The target is the helicase C-terminal domain of human probable ATP-dependent RNA helicase DDX43.

Target sequence: SVKQNIIVTTEEEKWSHMQTFLQSMSSTDKVIVFVSRKAVADHLSSDLILGNISVESLHGDREQRDREKALENFKTGKVRILIATDLASRGLDVHDVTHVYNFDFPRNIEEYVHRIGRTGRAGRTGVSITTLTRNDWRVASELINILERANQSIPEELVSMA

Starting binder: MPKPTSKEFDEALDFILIFFAKLRKKGIPVSPKMRELFEELAALLLKNADKFPPSGKSISFPDVTDEFTEDDLELMSEENFEKYIKLFR

All structures and outcomes described here are computed predictions; none comes from an experiment.

## Mutant 1

What does L23A+K47Q+S55T+P62D do to the starting binder?

Prediction: It scores far below the start, which remains the current lead. Binder Leu23 and Ser55 have no stable target contacts to lose, and Lys47 and Pro62 only graze the target. Yet the mutant cannot be placed reliably, a result the old contacts do not explain.

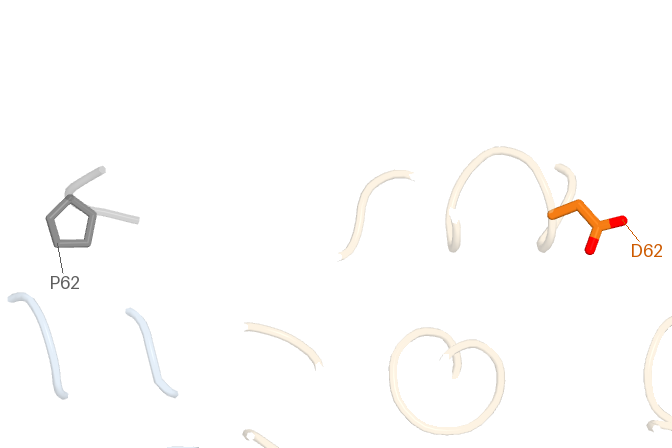
P62D, with the old binder laid onto the new pose, the old side chain gray and the new orange; target residues, blue elsewhere, are too distant to draw. Dashes in these pictures mark polar contacts in a single prediction; some don't hold up in repeat predictions, and the text doesn't count them.

## Mutant 2

How does F9Y+E39F+V64L compare?

Prediction: The modelled interface improves, and this becomes the current lead. In binder helix 1, Tyr9 keeps the packing against target Gly117 and Arg121 and adds a hydrogen bond to the Gly117 backbone. In helix 2, Phe39 trades polar bonds to target Asn145 and Arg149 for packing across Glu142, Asn145, Ile146 and Arg149. Binder loop residue 64 leaves target Arg67 and Ala88. Either aromatic swap could help, but neither is tested alone.

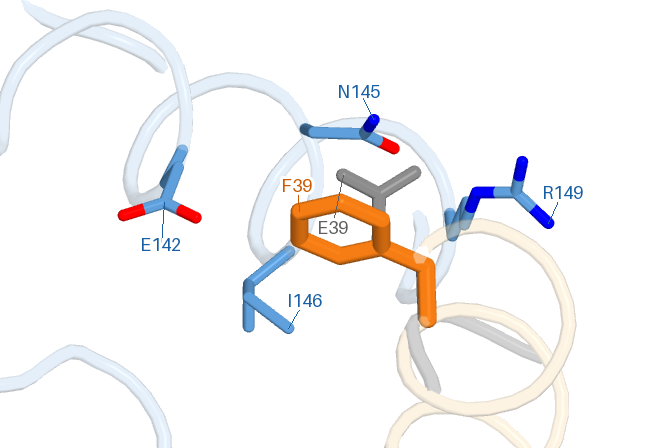
E39F beside target Glu142, Asn145, Ile146 and Arg149.

## Mutant 3

What would you expect from D10T+R24Y+K47V?

Prediction: It is a poorer predicted binder than the current lead. Binder Asp10 forms salt bridges with target Arg118 and Arg121, and binder Arg24 with target Glu110. Their neutral replacements offer hydrogen bonds and packing instead, while binder Val47 loses lysine's hydrogen bond to the target Arg149 backbone. The new contacts probably do not repay the lost charge pairing.

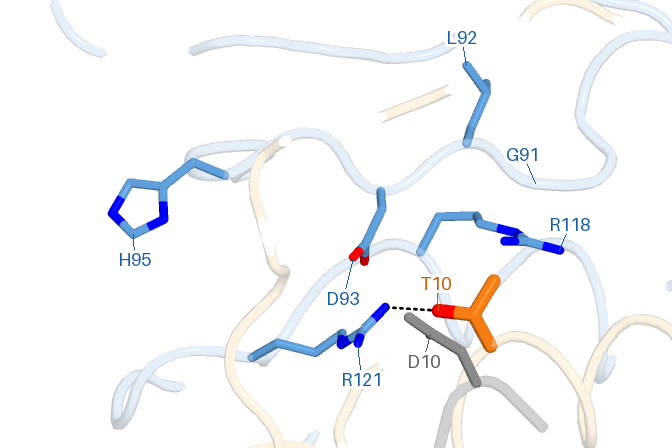
D10T near target Gly91, Asp93, Arg118 and Arg121.

## Mutant 4

Where does S6Y+R24S+F38Y land?

Prediction: It scores far below the current lead. Binder Ser24 no longer reaches target Asn108 or Glu110. Binder Tyr38 stays against target Ile109 and Glu110 but leaves the hydrophobic Val113 and Ile146, while binder position 6 remains peripheral. The whole pose shifts, making blame hard to assign, though this is another setback involving the Arg24 salt bridge.

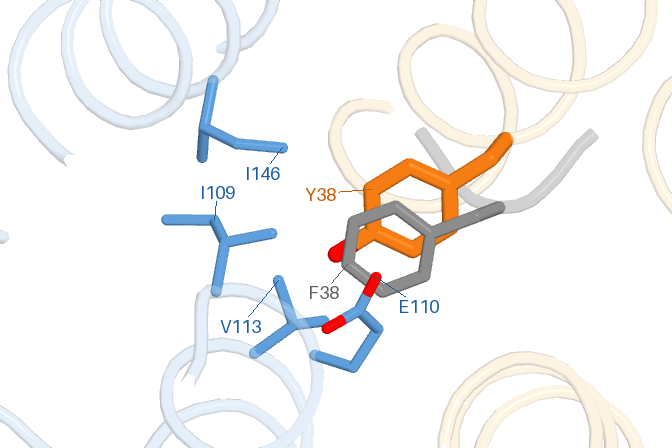
F38Y among target Ile109, Glu110, Val113 and Ile146.

## Mutant 5

What follows from I18L+S58G+L75D?

Prediction: Expected affinity is about the same, so the current lead stays. Binder Leu18 rests more fully against target Arg90, binder Gly58 only brushes target Asp93, as serine does, and position 75 in binder helix 3 has no lasting contact either way. These sites appear peripheral.

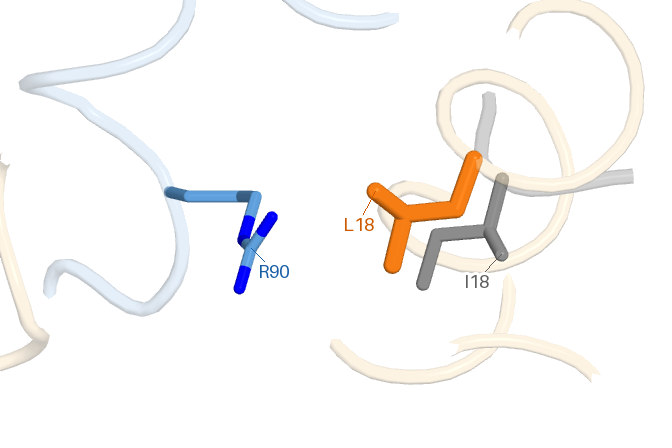
I18L beside target Arg90.

## Mutant 6

How does L17I+F39D+K47Q fare?

Prediction: It scores level with the current lead and is not kept. Binder Ile17 preserves leucine's packing against target Glu111 and His114. The short Asp39 gives up most of phenylalanine's contact, and Gln47 loses the hydrogen bond to target Arg149. Binder Glu40 gains a salt bridge to that arginine, which may compensate.

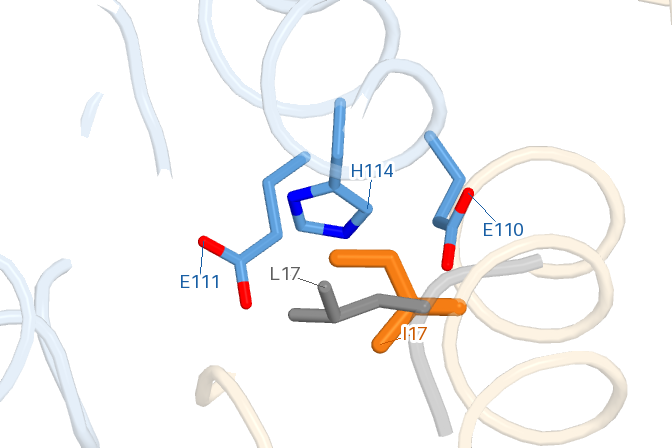
L17I near target Glu110, Glu111 and His114.

## Mutant 7

What happens with I16K+L46S+K47L?

Prediction: The modelled interface deteriorates sharply, leaving no dependable pose. In the current lead, binder Leu46 lies against target Val113 and Ile116, binder Ile16 against target Glu110, and binder Lys47 bonds to the target Arg149 backbone. A small polar serine would cover Leu46's hydrophobic patch poorly, a plausible cause, although the other swaps may contribute.

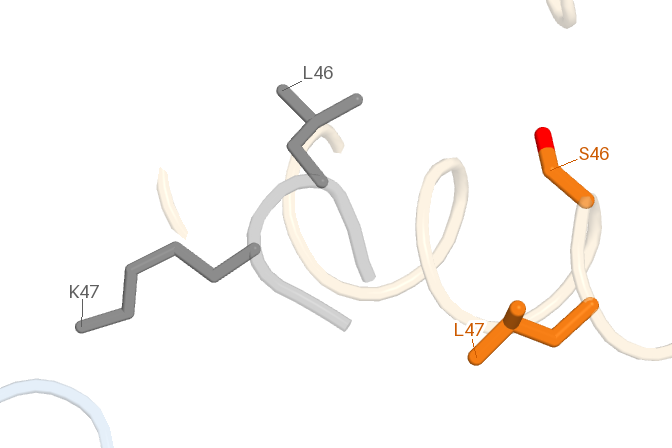
L46S+K47L, with the old binder laid onto the new pose and no target residue near enough to draw.

## Mutant 8

What is the effect of D10W+A43Q+D50N?

Prediction: It is expected to reduce affinity greatly, and no reliable placement emerges. Tryptophan cannot reproduce binder Asp10's salt bridges to target Arg118 and Arg121. Glutamine may crowd the spot where binder Ala43 meets target Arg149, and asparagine may disturb binder Asp50's hydrogen bonds to target Ser1, Gly120 and Gly123. These possibilities cannot be separated here.

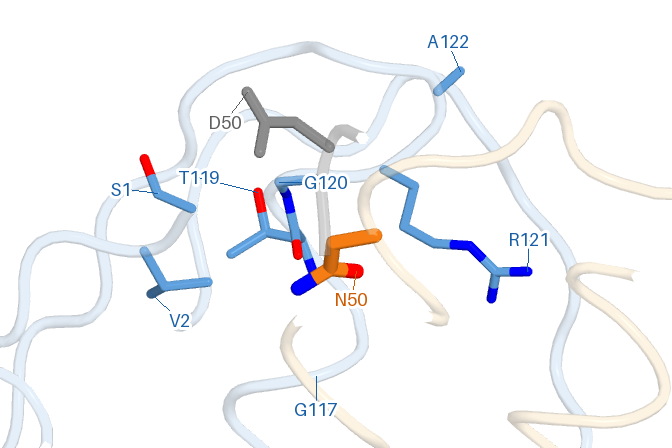
D50N near target Ser1, Val2, Gly120 and Arg121.

## Mutant 9

Which way does F39E+K47Q+F61E go?

Prediction: It is a better predicted binder and takes over as the current lead. Binder loop residue Phe61 has no stable target partner, whereas Glu61 forms a salt bridge with target Arg90 and a hydrogen bond to the Gly91 backbone. Binder Glu39 exchanges broad packing for a hydrogen bond to target Asn145, and binder Gln47 stays against target Ala150. The loop contacts are an appealing explanation, but F61E is not isolated.

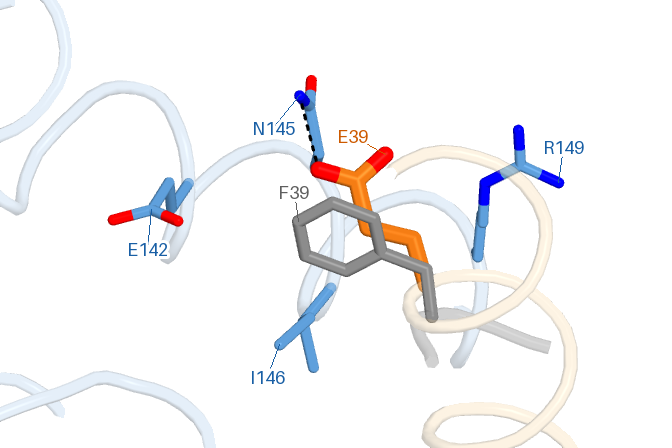
F39E beside target Glu142, Asn145, Ile146 and Arg149.

## Mutant 10

How does the current lead respond to L23A+P53E+S55T+P62D?

Prediction: The mutant scores below it. None of the new side chains holds a target contact, and binder Pro53 and Pro62 had only glancing ones. Elsewhere, binder Leu17 and Arg24 lose packing against target Glu110 and Asn108, respectively. The cause may be indirect, perhaps looser support for helix 1 when Leu23 shrinks.

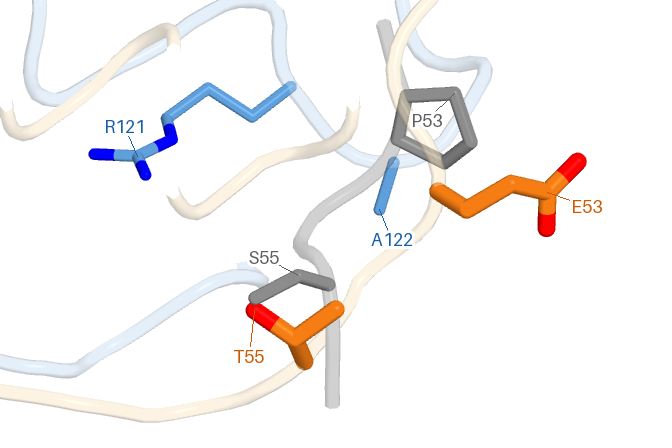
P53E+S55T near target Arg121 and Ala122.

## Mutant 11

What do you make of Y9F+F38Y+P53E?

Prediction: Modelled affinity is essentially unchanged, and the current lead stands. Binder Phe9 loses target Gly117 but keeps Arg121, with which binder Glu53 makes a backbone hydrogen bond. Binder Tyr38 bonds to the backbone of target Ile109 and Glu110 and retains Ile146. Tyrosine can therefore fit here, suggesting that F38Y alone does not account for mutant 4.

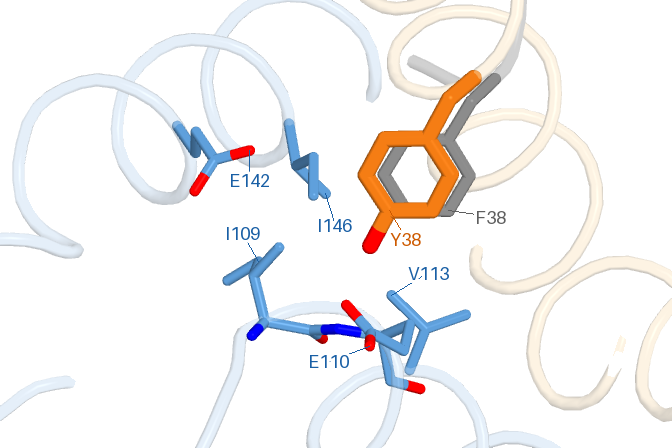
F38Y among target Ile109, Glu110, Val113, Glu142 and Ile146.

## Mutant 12

And what about Y9F+P53E+S55T+P62D?

Prediction: It is expected to enhance affinity slightly and becomes the current lead. Binder Phe9 again gives up target Gly117, while binder Asp10 regains its salt bridge to target Arg118 and binder Leu13 packs against that arginine. The swapped loop residues touch the target faintly at most, so their contacts do not explain the gain. They also occur in mutant 10, which casts suspicion on L23A there, although position 9 differs too.

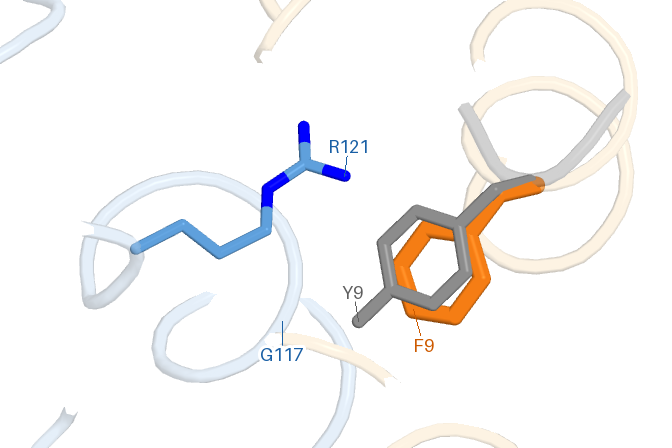
Y9F beside target Gly117 and Arg121.

## Mutant 13

Where does E39D+A42G+E53P+S60T rank?

Prediction: It scores alongside the current lead, which is retained. Binder Asp39 still hydrogen-bonds to target Asn145 and now packs against Arg149. Without alanine's methyl group, binder Gly42 only skims target Val113 and Ile146, and binder positions 53 and 60 stay marginal. Gains elsewhere, such as binder Leu17 meeting target Glu110, may offset the lost packing.

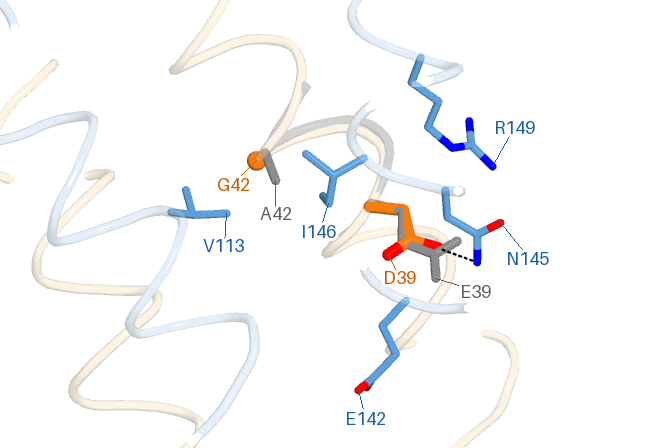
E39D+A42G near target Val113, Glu142, Asn145, Ile146 and Arg149.

## Mutant 14

What does F9Y+E39F+I59V bring?

Prediction: It is a comparable predicted binder and is not carried forward. Binder Tyr9 recovers the bond to target Gly117, binder Phe39 spreads over the target helix from Glu142 to Arg149, and binder Val59 meets target Arg90 and His114. However, binder Arg35, Ala42 and Ala43 each lose some packing on that helix, which may cancel the gains.

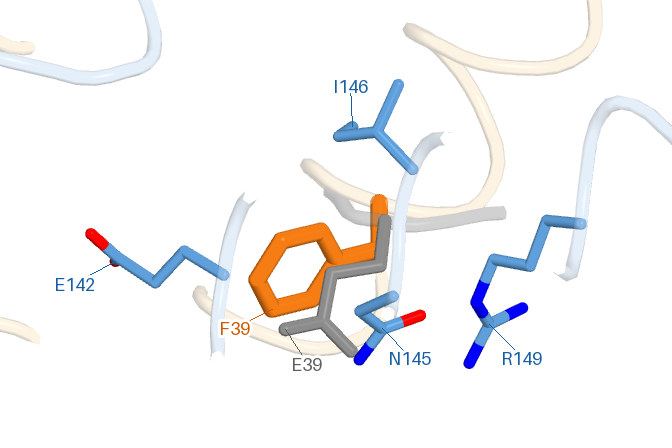
E39F with target Glu142, Asn145, Ile146 and Arg149.

## Mutant 15

How does F20T+D50Q+S60E turn out?

Prediction: The modelled interface deteriorates relative to the current lead. Binder Thr20 still touches target Glu110, though with a smaller side chain. Binder Gln50 keeps the bond to target Ser1 and adds backbone bonds, while binder Glu60 finds no partner. Meanwhile, binder Asp10 and Leu13 lose their hold on target Arg118, which may outweigh the additions.

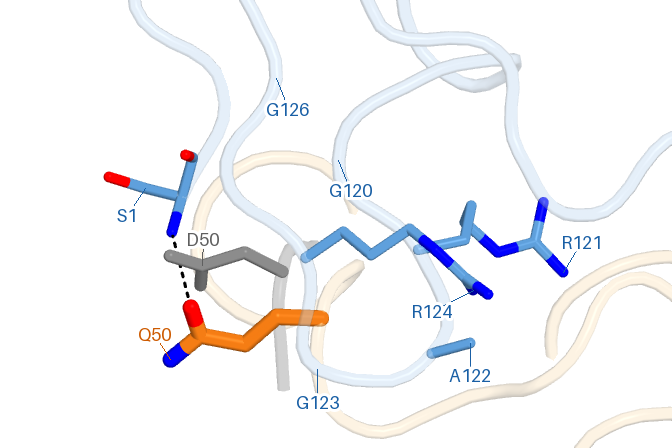
D50Q near target Ser1, Gly120, Ala122 and Gly123.

## The overall lead

Mutant 12 ranks highest, scoring far above the start with a confidently predicted interface. Its net swaps are K47Q+P53E+S55T+F61E+P62D+V64L.

Final binder: MPKPTSKEFDEALDFILIFFAKLRKKGIPVSPKMRELFEELAALLLQNADKFEPTGKSISEDDLTDEFTEDDLELMSEENFEKYIKLFR

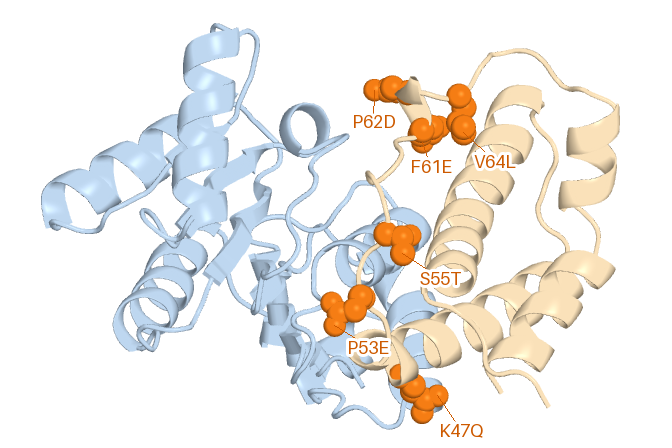
The final complex, with the target pale blue, the binder pale orange and side chains that differ from the start as orange spheres.

What does this target want? The predictions favor two binder helices with a hydrophobic centre flanked by charge pairs. On helix 1, acidic Asp10 and Asp14 face target Arg118, with Asp10 also reaching Arg121, and basic Arg24 pairs with target Glu110. An aromatic residue at binder position 9 and hydrophobic residues at 13, 16, 17 and 20 supply packing. On helix 2, an aromatic at 38, a small residue at 42 and Leu46 cover target Ile109, Val113, Ile116 and Ile146.

Binder position 39 accepts glutamate, aspartate or phenylalanine. Glutamate at 61 accompanies a predicted gain, though its salt bridge to target Arg90 is not a steady feature of the final model.

The predictions disfavor combinations that neutralize binder Asp10 or Arg24, make Leu46 small and polar, replace Asp50 or trim Leu23, with the caution that each of these swaps is seen only alongside others.